# Interface mutations in a minibinder against a Spirochaetota universal stress protein

The binder covered two helical stretches of a universal stress protein from Spirochaetota and the long loop between them, a surface mixing aromatic and aliphatic side chains with polar and charged ones. Nothing was measured in the laboratory: both the structures and the effects of mutations were computed.

Target sequence: MKILVPLDFSKSAESITKYAVDLARKLNGDLTFYHVIDERNFFTYNTVYTFPEYYPEVKLDEESQQQMKESAETEFKKMIESFEIKDINYNIEVDIGIPYSQICDYAKENKYDLVIIGSHGKTNLKDIFLGSVVDYISHHIDIPILIYKIDISKRK

Starting binder sequence: MTLIEQFRIQIIHLTNGIDLLEYFLRTSDPLTEKVRARFREIVRVLRAYRAGYIRLLRQEIRREAAAQ

Predicted complex (target, then binder):
Amino acid sequence: MKILVPLDFSKSAESITKYAVDLARKLNGDLTFYHVIDERNFFTYNTVYTFPEYYPEVKLDEESQQQMKESAETEFKKMIESFEIKDINYNIEVDIGIPYSQICDYAKENKYDLVIIGSHGKTNLKDIFLGSVVDYISHHIDIPILIYKIDISKRK
Amino acid sequence: MTLIEQFRIQIIHLTNGIDLLEYFLRTSDPLTEKVRARFREIVRVLRAYRAGYIRLLRQEIRREAAAQ
């Protein structure tokens, strides 16, 4: 059984990982920890002139993207290894893309049986995208999705 | 989607990009100096865009309040 676990570098990554490991033990599953670097964070369009200044359009070139990906792979591996996962087969993957589109495509192309998604990871104050995330994913893949609700009350 | 919501979304993306690039600049070893210089340039531009969107957001909030 192949289980995809998308993560970011947020503080919730450990709790999601612990849950995913416990579930994989019960299901005799293998884990893939998957990080998507959101490409929308690294470019601008010349769409609106901001007052009173015009700023240049920015987009990462391929060399910068490749080195960013390699750096992120190193950091993500360090984070996952720090959780000291034992007795479970897992691997680590990083891509650049639009997170939920990339997660859906990756899960489908690599024939995952289950996707575990945290309710939040990056912005602890912004629920703006949560409804649209669930809606997008439910319409784009047939793979079962488990939404792990992050317990904010434990983060005192 | 309202203009206020659109501006807030842009500010979130720009903030996330700034934070991530600054993280790599602080803690990552694989980056060449050429790529580090590129990341610093991008951070500078993202900050400028974010300041512009913050100004637009404030103006739009005032405009909507005045229209009531």

The 68-residue binder used two helices and a connecting loop. Helix 1 lay against target R40–F42 and M68–E75, the loop met target Q67 and S71, and helix 2 ran from target M68 toward F51. Each step was compared with the parent sequence, the best design up to that point.

## The helices beside the target loop

In step 1, L20F with R38H came out behind in the prediction and was discarded. Binder L20 had rested on target F42, and binder R38 had hydrogen-bonded to the backbone of target K59. The mutant could not be placed reliably, so crowding by phenylalanine and the shorter reach of histidine remained only possible explanations.

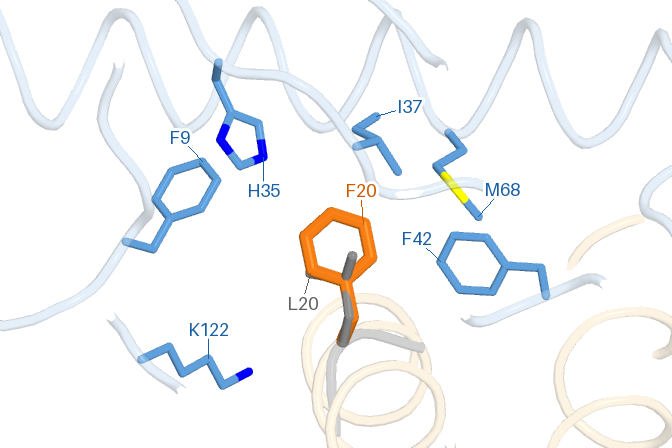
L20F is shown near target I37, F42 and M68, with the old side chain gray, the new one orange and target residues blue. Here and below, any dashes link polar atoms that lie close in one sampled model; the discussion ignores those that don't recur across predictions.

G52H, in step 2, scored level with the parent sequence and was not kept. The glycine had no consistent partner, whereas histidine lay against target F51 and Y55. The added aromatic contact brought no evident benefit.

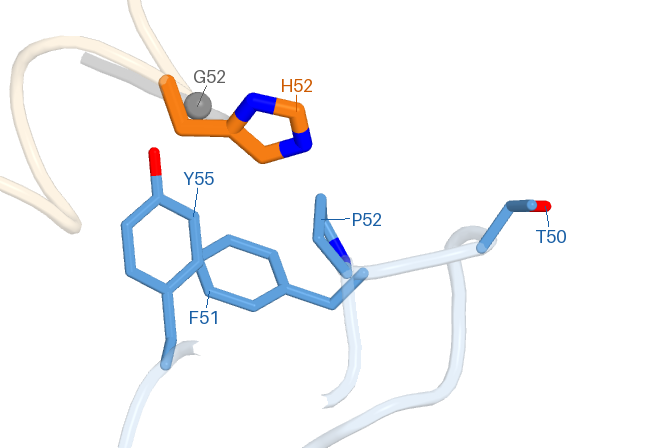
G52H is shown with target T50, F51, P52 and Y55.

Predicted affinity decreased with F39L in step 3, so phenylalanine stayed. Its ring had contacted target L60 and M68, and the leucine variant gave no dependable binding geometry. The smaller side chain probably filled this hydrophobic site less well.

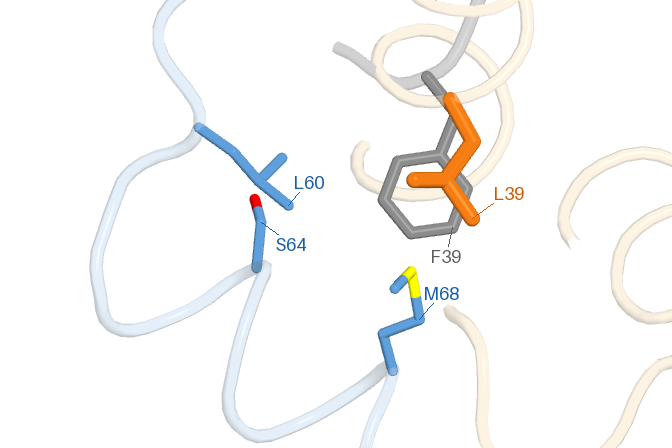
F39L is shown with target L60, S64 and M68.

Step 4 combined H13R and Y23H, which came out ahead in the prediction and entered the parent sequence. Binder H13 had contacted target R40 and hydrogen-bonded to target N41, while arginine only grazed N41. Binder H23 preserved the tyrosine's packing and hydrogen bond with target E75. These contacts did not explain the gain, and neither mutation was tested alone.

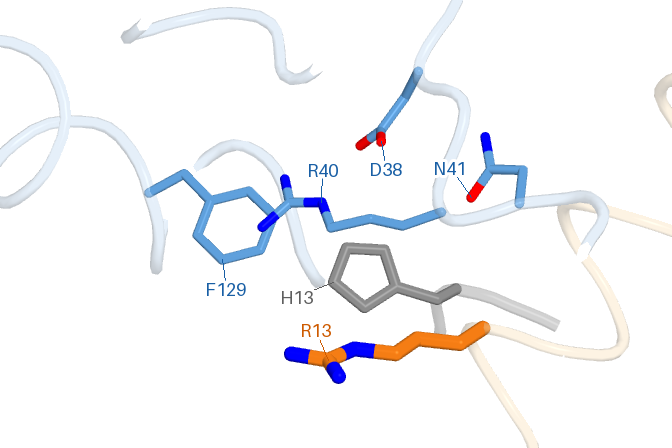
H13R is shown with target D38, R40, N41 and F129.

L14M and L46F left predicted affinity essentially unchanged in step 5 and were dropped. Binder position 14 lost a marginal contact with target T44. Binder F46 settled against target F42 and T44, where leucine had made only glancing contacts, and binder Y49 gained packing against target P56. The contacts did not reveal why the closer fit failed to help.

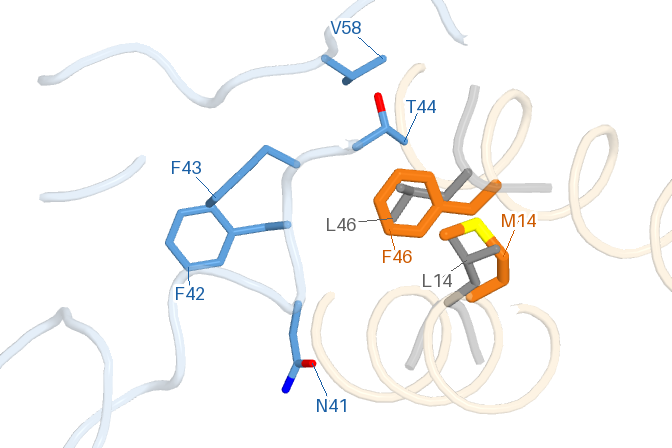
L46F and L14M are shown with target N41, F42, F43, T44 and V58.

In step 6, I42N was computed to be unfavorable and was rejected. Isoleucine had spanned target V58 and L60, but asparagine reached only V58. A polar amide probably suited this aliphatic patch poorly, even though binder L46 now also leaned on target V58.

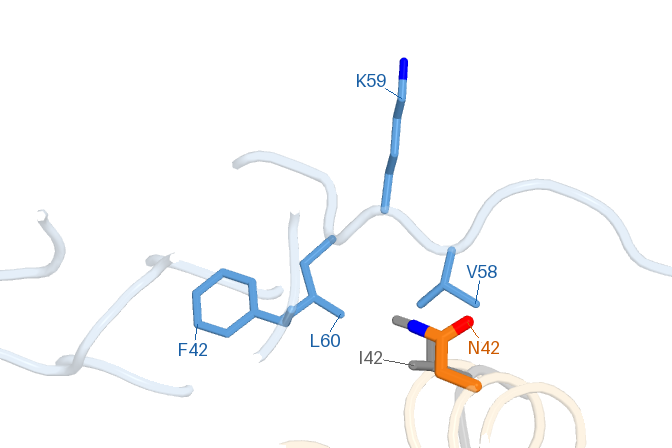
I42N is shown with target F42, V58, K59 and L60.

V35Q with L56T scored far below the parent sequence in step 7 and was discarded. Binder V35 had fitted against target E63, S64 and Q67, and binder L56 against target T50 and F51. No reliable complex emerged. Both mutations put polar groups in place of hydrocarbon packing surfaces, and either could have been responsible.

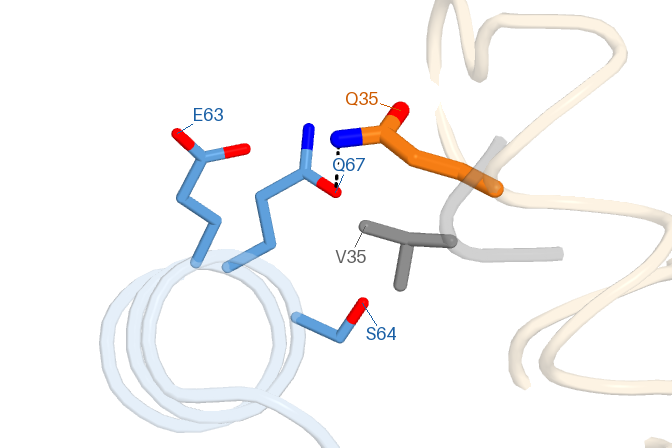
V35Q is shown with target E63, S64 and Q67.

Step 8, I12M, was computed to be neutral, and isoleucine remained. Both side chains only brushed target L125, suggesting that this helix 1 position contributed little.

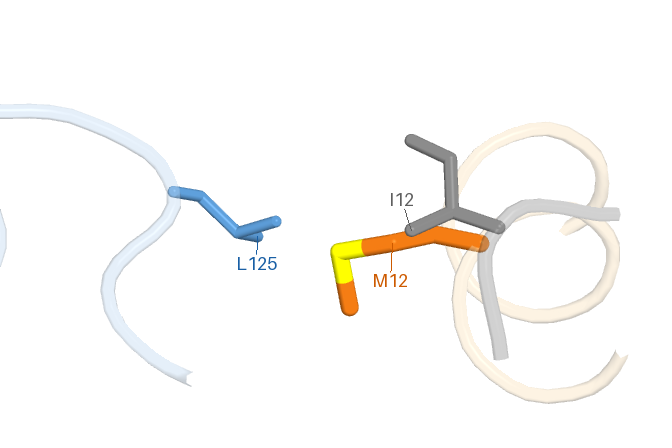
I12M is shown beside target L125.

## The surfaces around target M68 and R40

F39W was predicted to stabilize the complex in step 9 and was carried forward. Phenylalanine had contacted target L60 and M68, whereas tryptophan lay across S64, Q67 and M68 and hydrogen-bonded to S64. The indole plausibly suited this mixed surface by offering both a broad ring and a hydrogen-bond donor. Elsewhere, binder L21 gained packing with target F42 and M68, and binder R13 with target R40, while binder T32 lost its contacts with target Q67.

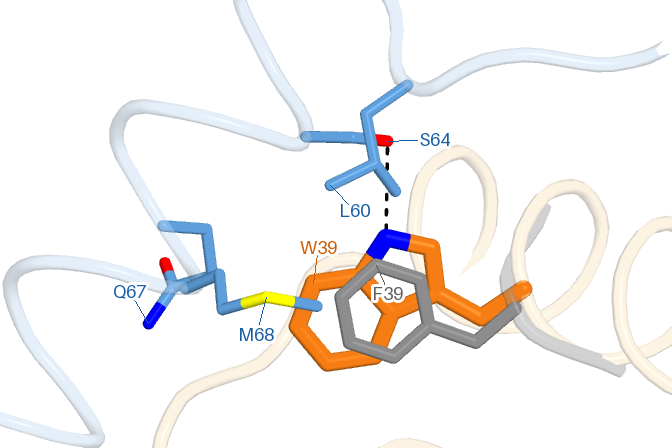
F39W is shown with target L60, S64, Q67 and M68.

With F24W in step 10, predicted affinity increased, and the mutation joined the parent sequence. Both rings covered target M68, S71 and A72, but tryptophan hydrogen-bonded to target E75, which phenylalanine had merely touched. Pairing the indole NH with a carboxylate while preserving the packing was a likely source of the gain. Binder L46 also came to rest on target F42.

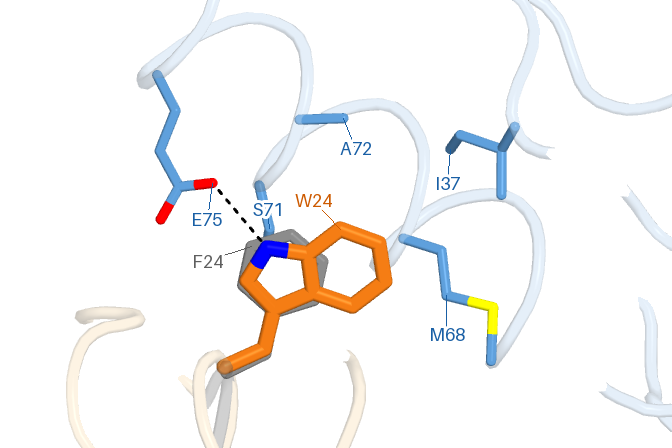
F24W is shown with target I37, M68, S71, A72 and E75.

I9K and R13L, in step 11, came out even in the prediction and were not adopted. Leucine maintained packing against target R40 while removing a nearby positive charge, but lysine, at a previously uninvolved position, introduced another. The two effects may have cancelled. Binder L21 also lost contact with target M68.

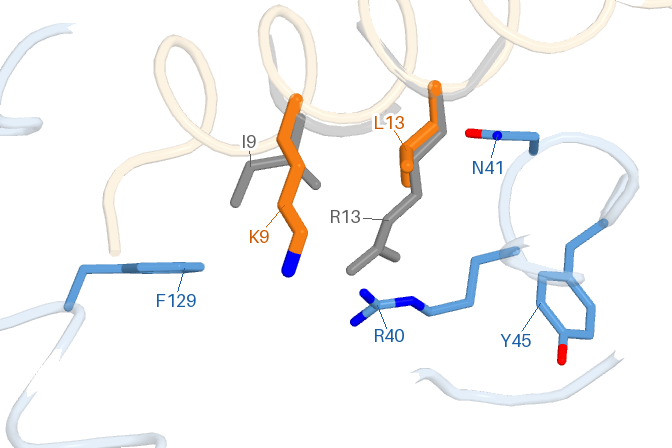
R13L and I9K are shown with target R40, N41, Y45 and F129.

In step 12, W24M with R38Q was predicted to destabilize the complex severely and was rejected. Methionine still touched target M68 and S71 but lost A72 and the hydrogen bond to E75. Binder R38 had formed a salt bridge with target D61 in this parent sequence, and glutamine instead hydrogen-bonded to target S64 and the K59 backbone. Losing the indole, the charge pair or both could account for the drop.

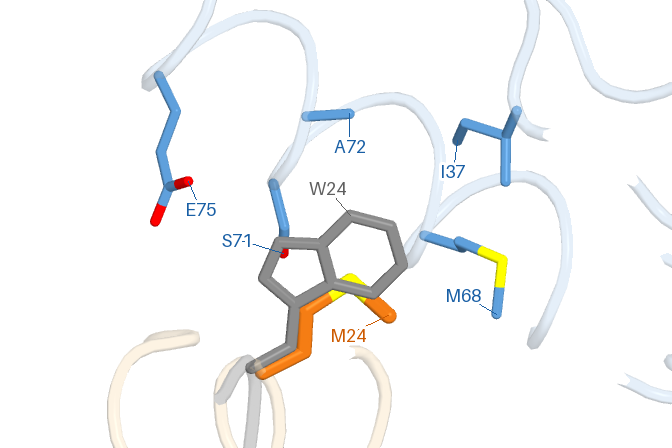
W24M is shown with target I37, M68, S71, A72 and E75.

R47K made no appreciable difference to predicted affinity in step 13, so arginine stayed. The exchange conserved the positive charge on helix 2, and neither side chain engaged the target consistently.

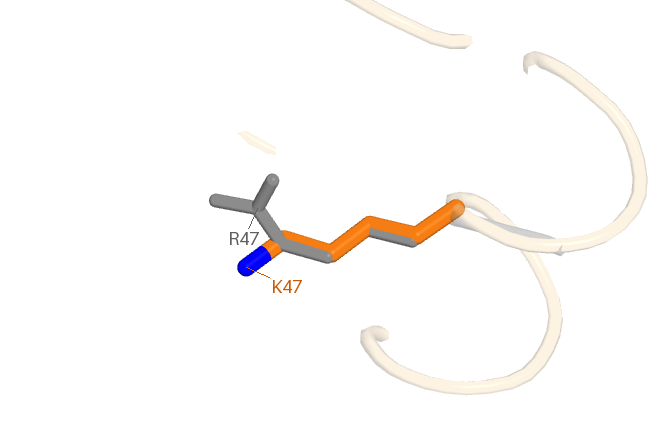
R47K is shown with no target residue close enough to draw.

The reversion W39F, in step 14, came out far behind in the prediction, and tryptophan was retained. Phenylalanine returned to target L60 and M68, giving up the S64 hydrogen bond and Q67 packing. Binder N16 and L21 also lost contacts, and new hydrogen bonds from binder R13 and T32 did not compensate. This single mutation confirmed the modelled preference for tryptophan here.

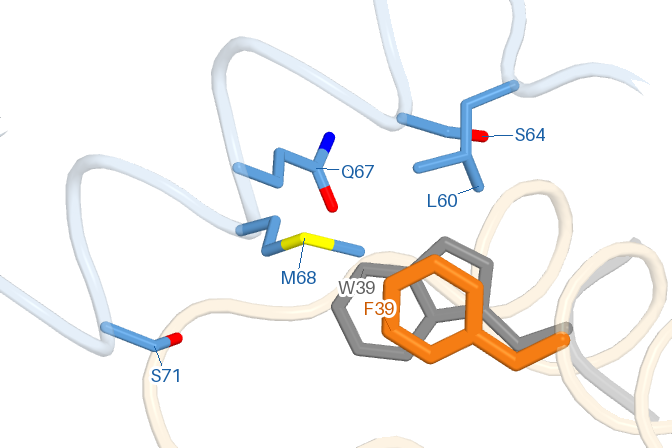
W39F is shown with target L60, S64, Q67, M68 and S71.

Step 15 paired W24T with Y49I, a combination computed to be strongly unfavorable and not kept. Binder W24 had covered the target helix from M68 to E75, and binder Y49 had nestled among target T44, F51 and Y55. The mutant's placement was uncertain. Two small, branched side chains probably could not replace the aromatic surfaces, although their separate costs were unresolved.

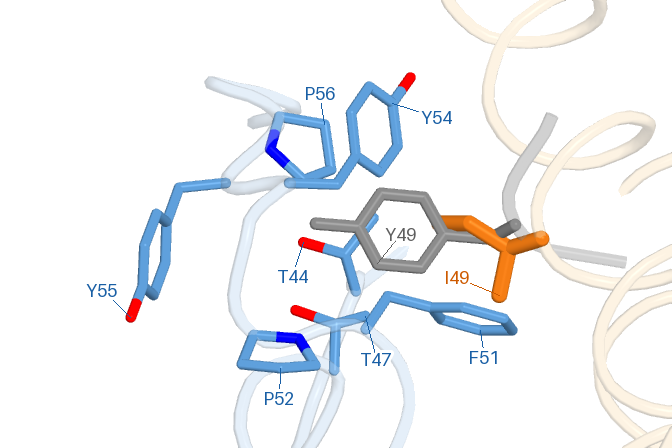
Y49I is shown with target loop residues including T44, F51, Y55 and P56.

## The binder loop and the far end of helix 2

L14S with P30M scored above the parent sequence in step 16, and both were carried forward. Binder position 14 remained barely in contact with target N41. Proline had only skimmed target Q67, whereas methionine reached target E70, and binder T32 gained hydrogen bonds to target E63 and Q67. Binder L21, W39 and L46 each lost some packing. Removing proline may have let the loop fit better, but neither mutation was isolated.

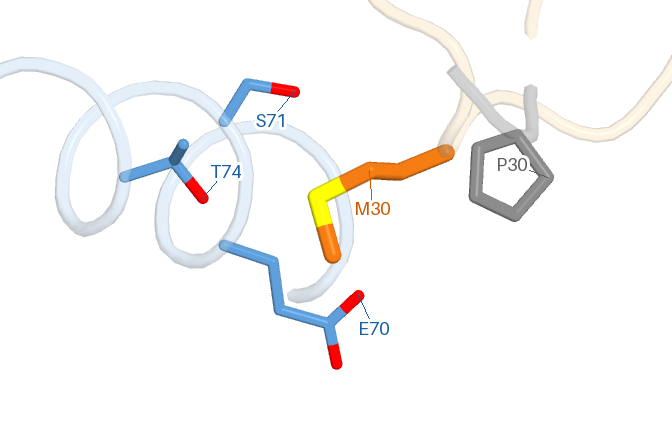
P30M is shown with target E70, S71 and T74.

Predicted affinity held steady with T27Y and M30Y in step 17, and neither was adopted. Binder position 27 lost a faint contact with target E75. Binder Y30 kept the packing against target E70 and added packing and a hydrogen bond with T74, yet the pair yielded no net gain.

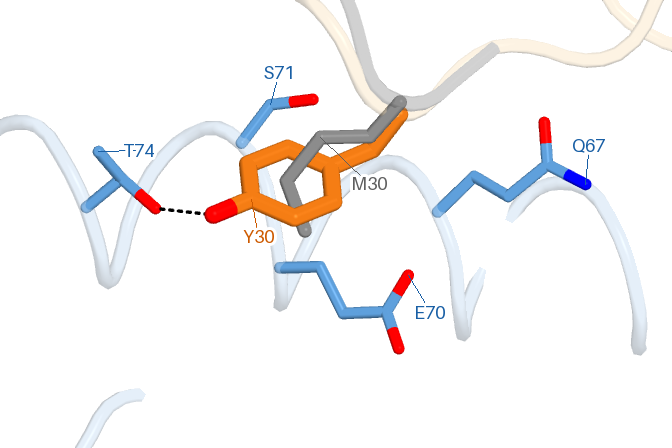
M30Y is shown with target Q67, E70, S71 and T74.

In step 18, Y53M with L56A scored about the same as the parent sequence, which was retained. Both original residues had only grazed target T50. Methionine stayed marginal and alanine made no lasting contact, consistent with peripheral positions. Binder L46 replaced binder L20 against target F42.

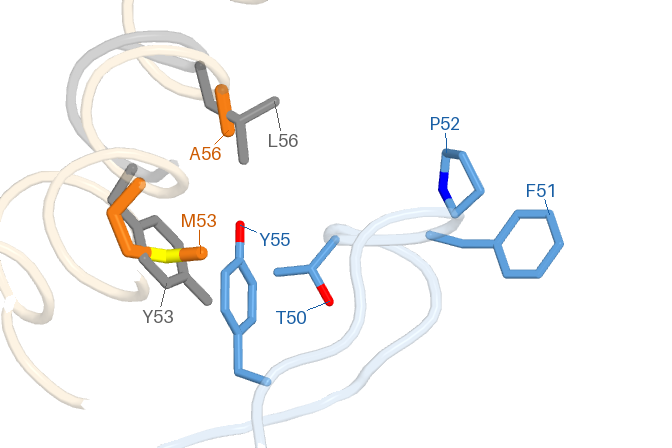
Y53M and L56A are shown with target T50, F51, P52 and Y55.

Predicted affinity decreased sharply with L31Y and Y49W in step 19, and both were discarded. Binder Y31 pressed against target Q67, which leucine had scarcely touched. Binder W49 extended its packing beyond target T44 and Y55 to Y45 and F51, trading a hydrogen bond with the Y45 backbone for bonds to the T44 and P56 backbones. However, binder L20 left target F42, and binder S28 and T32 lost hydrogen bonds to target S71 and E63, respectively. Either bulkier residue may have disturbed the wider fit.

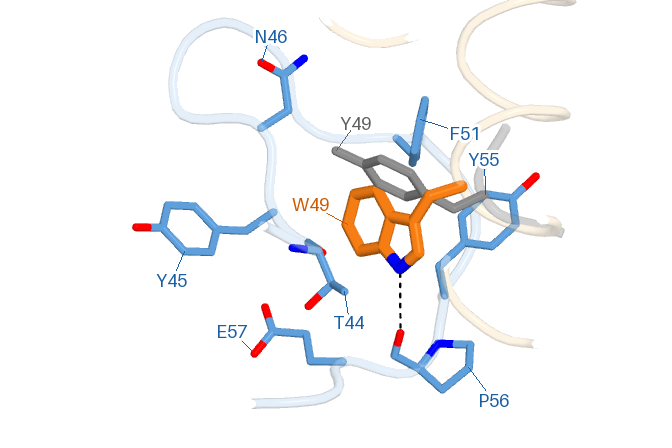
Y49W is shown with target loop residues including T44, Y45, F51, Y55 and P56.

## The interface as a whole

The best design came from step 16 and scored far above the start, with a confidently predicted interface. It carried H13R, L14S, Y23H, F24W, P30M and F39W.

Final binder sequence: MTLIEQFRIQIIRSTNGIDLLEHWLRTSDMLTEKVRARWREIVRVLRAYRAGYIRLLRQEIRREAAAQ

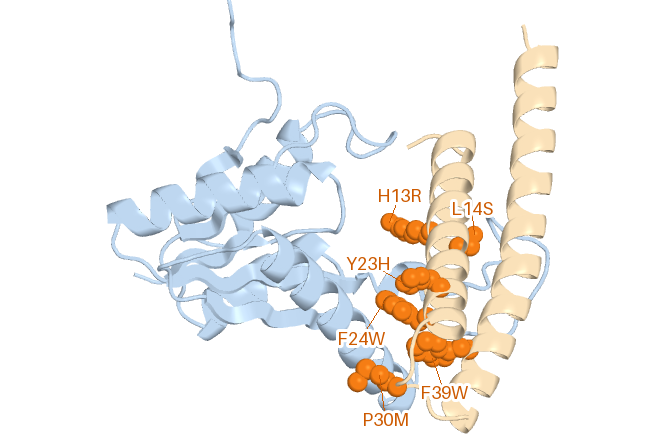
The final complex is shown with the target pale blue, the binder pale orange and side chains that differ from the start as orange spheres.

The predictions most clearly favored tryptophans at binder positions 24 and 39, both covering target M68 while hydrogen-bonding to target E75 and S64, respectively. They also favored a hydrophobic residue at position 42, facing target V58. Paired mutations gave less direct support for leucine at 20 against target F42, compact valine at 35, arginine at 38, tyrosine at 49 against the target loop, and a side chain at 30 long enough to reach target E70. Binder K34 and R55 formed salt bridges with target E63 and E53 but were never varied.

The predictions disfavored smaller residues at position 39 and a polar amide at 42, along with combinations that shrank 24, made 35 and 56 polar, or enlarged 31 and 49. The changes tried at binder positions 12, 47, 52 and 53 mattered little, and additional contact alone did not reliably raise predicted affinity.